# Binding a strand edge and sheet face of a microcompartment protein

An exposed β-strand poses a double chemical problem. Its backbone needs hydrogen-bond partners in the right register, while the adjoining sheet mixes greasy and charged side chains that a binder must also accommodate. Here that site belongs to a microcompartment protein from Lachnospiraceae.

Target sequence: MGTSYGLIEVSGVVAAIDSLDAMCKAAEVSLVTWERKLGGRLVTLIVEGDVADCKAAVEAASAICAANRHILASSGVIAAPAEETRKMVALSRKRIAPEEPETPKTETKKTETKKTEHKKSDQKQKPKKK

Starting binder, an 82-residue minibinder: ETLKEKIKKELKKVEKLIEIAEKNPSPEVFKAMQDMQQEVIKFLEANGVTVTRGPGGGHSSEGQFYFLKFLKKILLILLANN

The binder's strand and flanking loops, from G48 to G56, hydrogen-bond with the target's backbone between L72 and A79, and its third helix lies across the sheet. All structures and outcomes here come from computation, with no experiment behind them. Each mutant is made from, and compared with, the template, the best design so far. Swaps always name binder residues.

## The third helix and the paired strand

The first mutant combines P55M, F70L, I77V and N81V. F70 rests on the target's L7, E9, S74 and S75, and I77 on its Y5 and I78, while P55 and N81 graze its L72 and Y5, respectively. Computed binding goes down sharply, and the model cannot place the binder reliably. Shrinking two helix side chains may leave the sheet poorly covered.

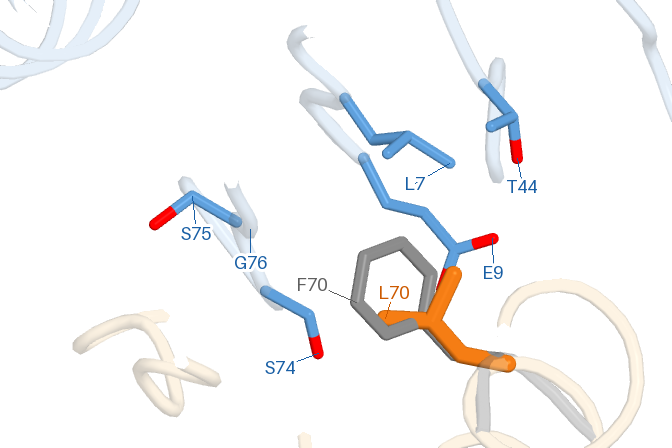
F70L laid onto the template's pose near the target's L7, E9, S74 and S75, with the old side chain gray, the new one orange and target residues blue. Only one of the repeated predictions is pictured each time, with dashes for its possible hydrogen bonds; the text goes by what most predictions agree on, which may be fewer bonds.

Next come T50S and L78D. Strand residue T50 makes a backbone hydrogen bond with the target's V77, and helix residue L78 brushes the target's I78. The mutant is a poorer predicted binder, although both contacts persist. Serine favors strands less than threonine does, and aspartate suits a greasy neighbor poorly, so either could be responsible.

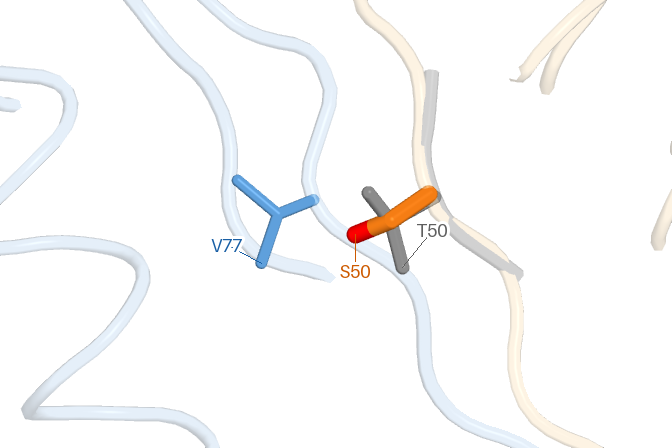
T50S beside the target's V77.

D35E, G57I, K69D and L79Y arrive together. Loop residue G57 lightly touches the target's L72 and A73, K69 leans on its L38, and the other two have no lasting contact. By the model, this mutant is less likely to bind. D69 forms a salt bridge with the target's K37 and I57 grazes its L42, but the binder's G56 loses its backbone bond to L72. A displaced loop may outweigh the new charge pair.

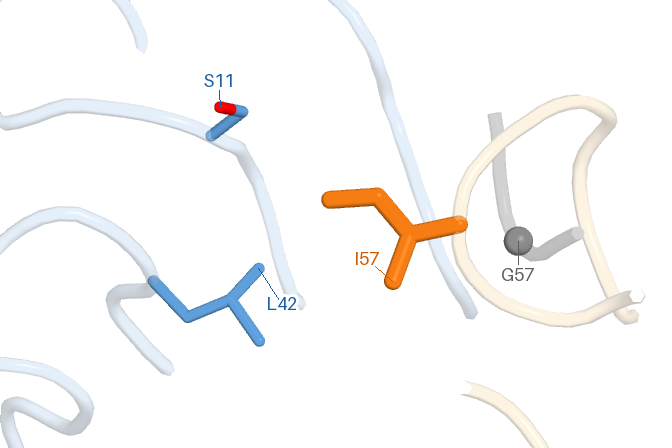
G57I near the target's S11 and L42, with the old binder laid onto the new pose.

Another mutant carries P55T, F67N, F70M and K73F. Besides the P55 and F70 contacts, this involves F67, which lies against the target's S74, and K73, which pairs with its E35 and touches T44. The set is predicted to be severely damaging, and no dependable complex emerges. Removing two rings and a salt bridge offers several possible causes.

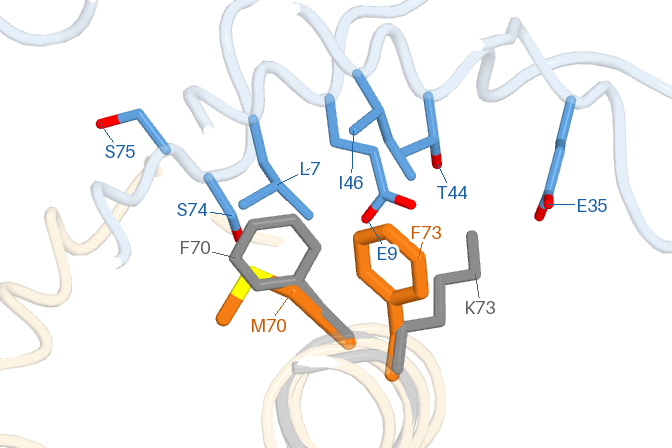
K73F and F70M laid onto the template's pose, near the target's L7, E9, E35 and T44.

T50Q and G57L revisit the strand residue bonded to the target's V77 and the glycine near its L72 and A73. Computed binding goes down. Q50 keeps the backbone bond, and L57 gains contact with the target's L42, I71 and A73, so the contacts do not explain the decline. Losing threonine's strand preference is again a possibility.

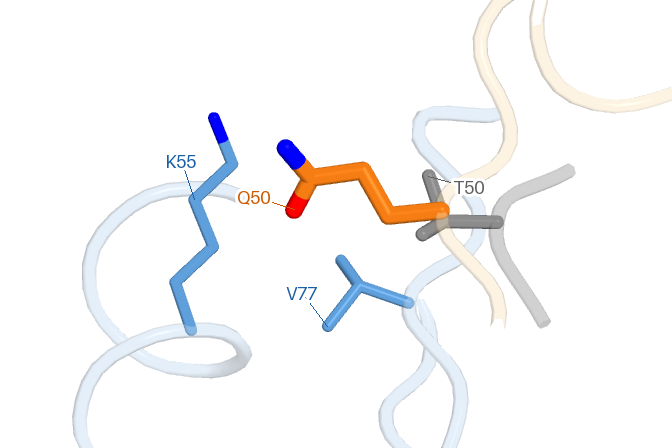
T50Q with the target's K55 and V77.

## The helix over the target's L7 and Y5

F70E and N81Q change the ring over the target's L7 and the amide near its Y5. The result is a far poorer predicted binder, with no trustworthy placement. Glutamate at 70 would put a charge against the target's leucine and close to its E9, a likely mismatch.

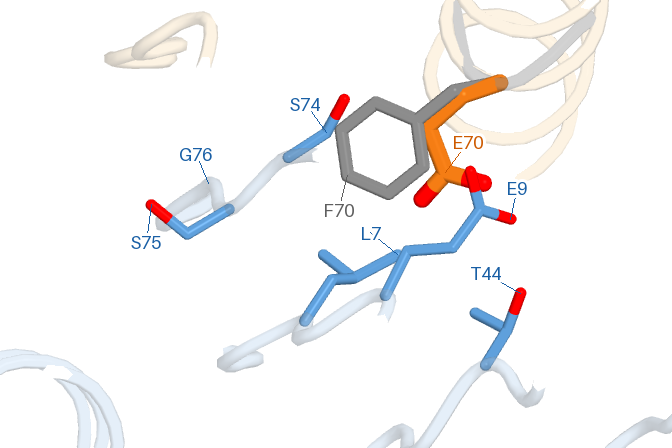
F70E laid onto the template's pose, facing the target's L7, E9, S74 and S75.

V51T, F70L, L78F and N81M follow. V51 skims the target's S75 and G76, F70 covers L7 and its neighbors, and L78 and N81 just reach the target's I78 and Y5. The swaps are predicted to destabilize the complex greatly, leaving its geometry uncertain. F70L recurs from the first mutant, which suggests that leucine cannot stand in for the flat ring.

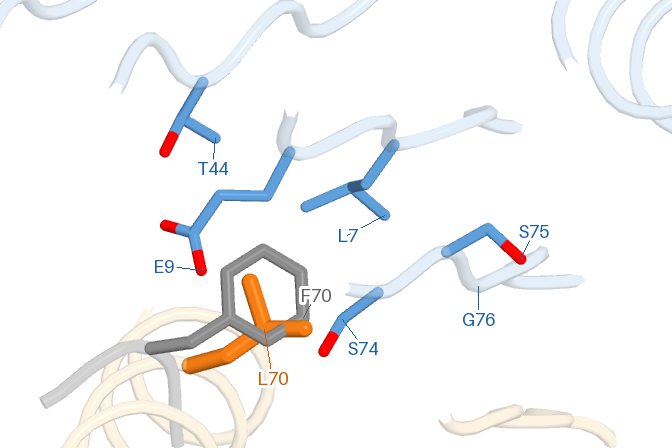
F70L near the target's L7, E9, T44 and S75.

V49I and F70W enlarge the strand residue on the target's I78 and the ring on its L7. This mutant is much less likely to bind, by the model, which finds no convincing arrangement. Tryptophan remains aromatic, so shape may matter too, although the bulkier I49 could also interfere.

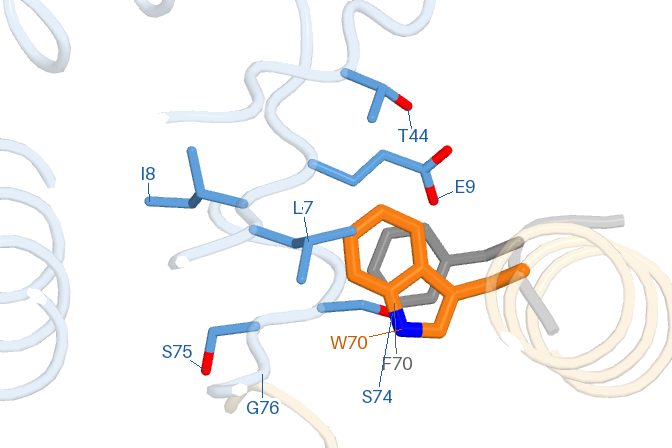
F70W near the target's L7, I8, E9 and S75.

T52H is paired with N81M. T52 bonds to the backbone of the target's S75, and N81 only grazes its Y5. Computed binding goes up, and this mutant becomes the template. H52 retains the backbone bond, while M81 settles against the target's Y5, I78 and A80. Methionine plausibly covers this nonpolar patch better than asparagine, though H52 may contribute and M81 did not rescue the earlier mutant containing F70L.

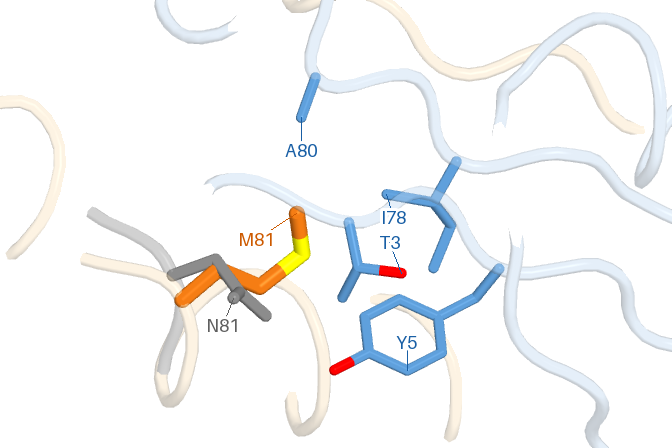
N81M among the target's T3, Y5, I78 and A80.

F67M and F70I replace the ring on the target's S74 and the ring spanning its L7, E9, S74 and S75. They are predicted to be highly damaging, and the binder has no well-defined position. Both replacements are hydrophobic, so greasiness alone seems insufficient here.

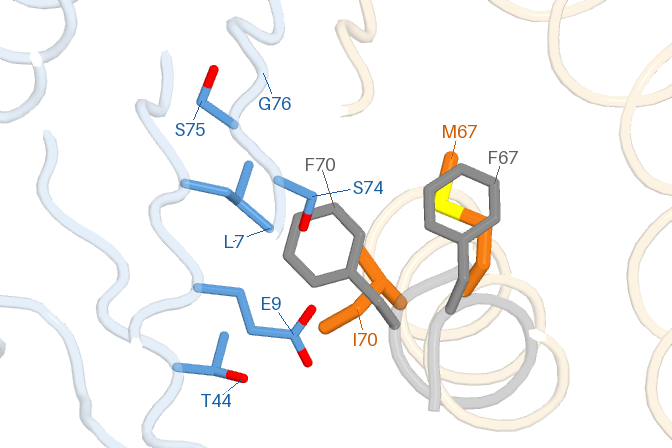
F70I and F67M near the target's L7, E9, S74 and S75.

## The strand, its loop and the nearby helix

Q34I, V49A, R53I and Y66N come as a group. V49 contacts the target's I78, R53 brushes its A73, Y66 rests on its L42, and Q34 makes no regular contact. This is a better predicted binder, and all four swaps carry forward. The new residues keep the same partners, while the binder's I77 loses a contact with the target's I46. The gain has no evident source in these contacts, but large side chains appear unnecessary at 49 and 66.

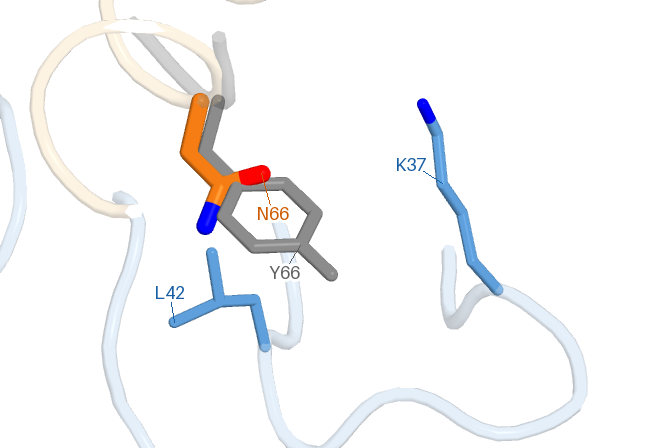
Y66N beside the target's K37 and L42.

G54V and I74V alter the glycine bonded to the backbone of the target's A73 and the helix residue touching its L7 and I78. Computed binding falls steeply. V54 keeps the bond and adds contact with L72 and A73, but V74 no longer reaches L7, which the binder's I77 now touches. The shorter side chain may loosen the helix's fit, or valine may strain the loop.

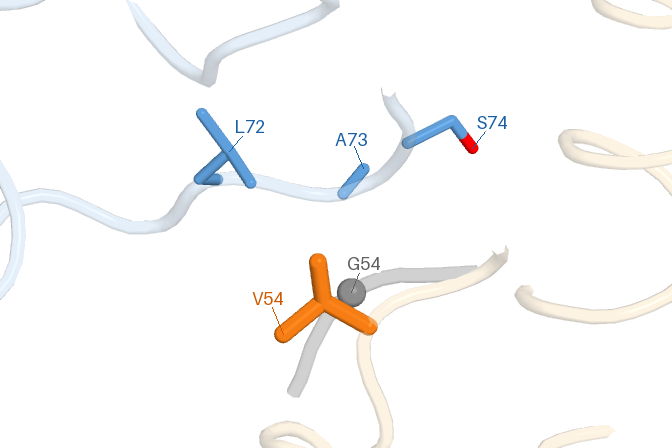
G54V beside the target's L72, A73 and S74.

In the mutant with Q37N and G56E, Q37 starts without a persistent contact and G56 with a backbone bond to the target's L72. The pair is predicted to be advantageous and joins the template. N37 remains uninvolved, and E56 gives up the bond, merely brushing the target's I71. The contacts leave the gain unexplained, but that bond seems dispensable, which weakens it as the cause of the decline in the G57I mutant.

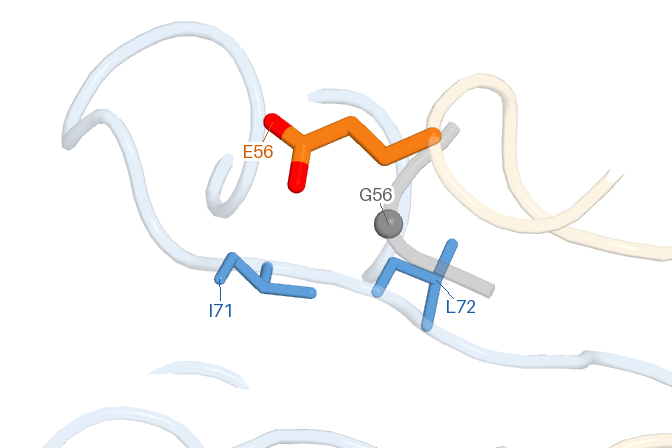
G56E near the target's I71 and L72.

N24D and G57V change loop residues that have no stable target contact in this template. They are predicted to be tolerated, with little change, and are not kept. V57 now meets the target's A73. As with leucine there, added contact brings no evident benefit.

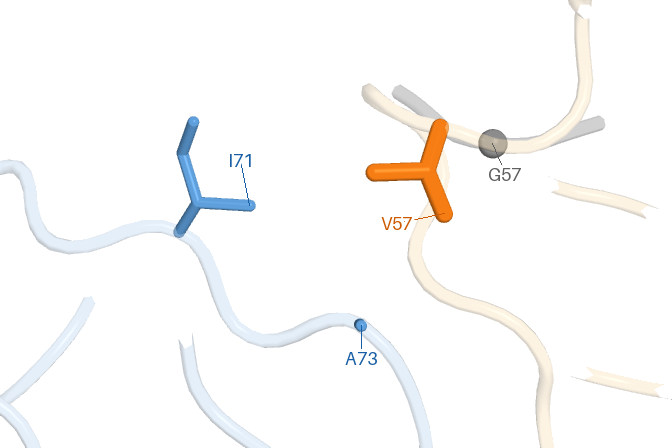
G57V near the target's I71 and A73.

## The sheet face and the strand's side chains

F70L returns with K73D. F70 still spans the target's L7, E9, S74 and S75, while K73 now forms a salt bridge with its E9 and a hydrogen bond to T44. The mutant is predicted to destabilize the complex markedly. L70 keeps L7 and E9 but loses the serines, and D73, though paired with the target's K37, sits close to its E35. Reduced coverage and charge repulsion probably both count.

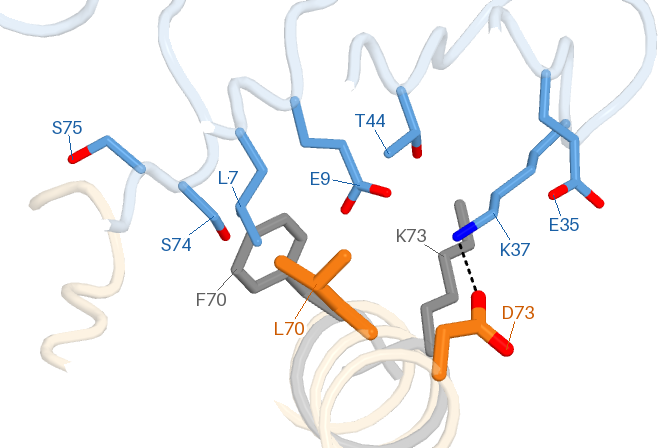
F70L and K73D among the target's L7, E9, E35, K37 and T44.

A49E, G54N, N66H and M81S span the interface. A49 touches the target's I78, G54 bonds to its A73, N66 meets its L42, and M81 covers its Y5, I78 and A80. By the model, binding becomes far less likely, with no reliable placement. Polar groups at 49 and 81 would suit the target's I78 poorly, and glycine 54 is again lost.

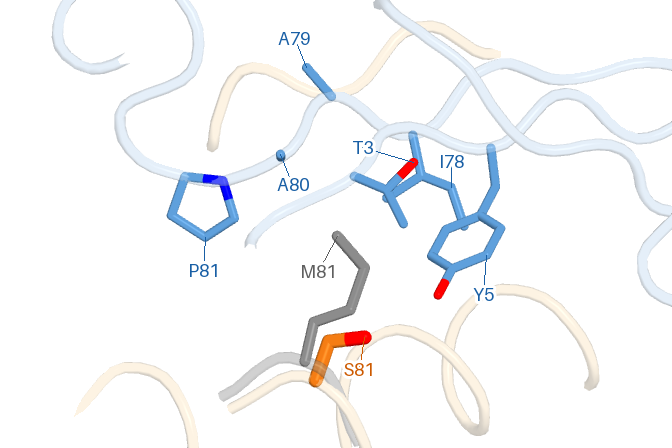
M81S laid onto the template's pose, near the target's Y5, I78 and A80.

V51A and I53D replace strand residues in light contact with the target, V51 at S75 and G76 and I53 at A73. This mutant is a poorer predicted binder. The light contacts remain, and D53 also brushes S74. Both swaps remove β-branched residues, which may weaken the strand itself.

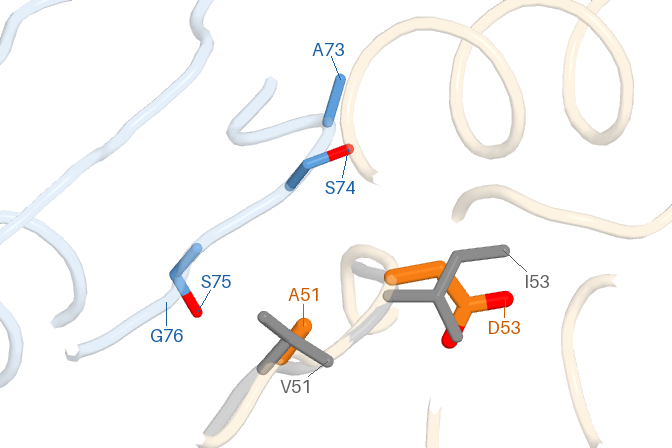
V51A and I53D along the target's A73, S74, S75 and G76.

V51E and F70H change the valine near the target's S75 and G76 and the ring over its L7. Computed binding drops greatly, and the model settles on no credible complex. Histidine is flat but smaller and more polar than phenylalanine, and E51 may also be costly.

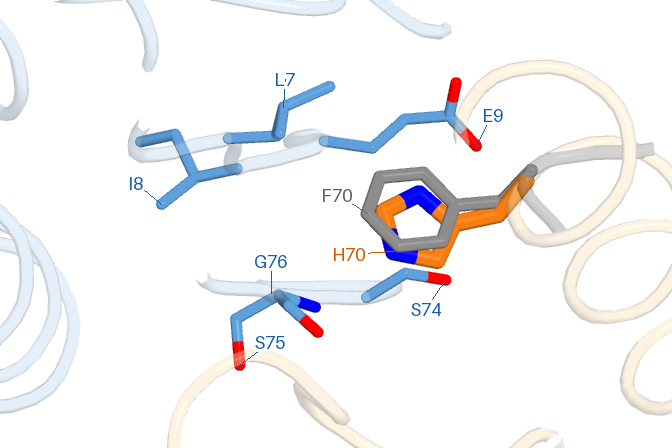
F70H laid onto the template's pose, near the target's L7, E9, S74 and S75.

## What this target asks of a binder

The best design carries Q34I, Q37N, V49A, T52H, R53I, G56E, Y66N and N81M. It is a far better predicted binder than the start, with a confidently modelled interface.

Final sequence: ETLKEKIKKELKKVEKLIEIAEKNPSPEVFKAMIDMNQEVIKFLEANGATVHIGPEGGHSSEGQFNFLKFLKKILLILLAMN

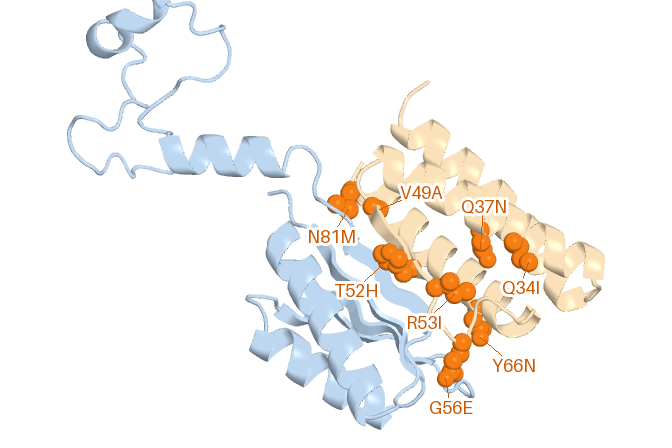
The final complex, with the target pale blue, the binder pale orange and side chains that differ from the start as orange spheres.

The predictions favor a strand in which binder positions 48, 50, 52 and 54 bond to the backbone of the target's A79, V77, S75 and A73. They lean toward β-branched residues at 50, 51 and 53, a small nonpolar one at 49, and glycine at 54.

On the helix they favor phenylalanine at 70, over the target's L7, and at 67, against its S74. Every mutant replacing F70 fares far worse in the model, though each has other swaps too. Lysine at 73 complements the target's acidic E9 and E35, while I74, I77 and M81 together cover its L7, Y5, I78 and A80. The predictions argue against acids at 70 or 73 and against shortening these nonpolar side chains, and they show no benefit from added bulk at 57.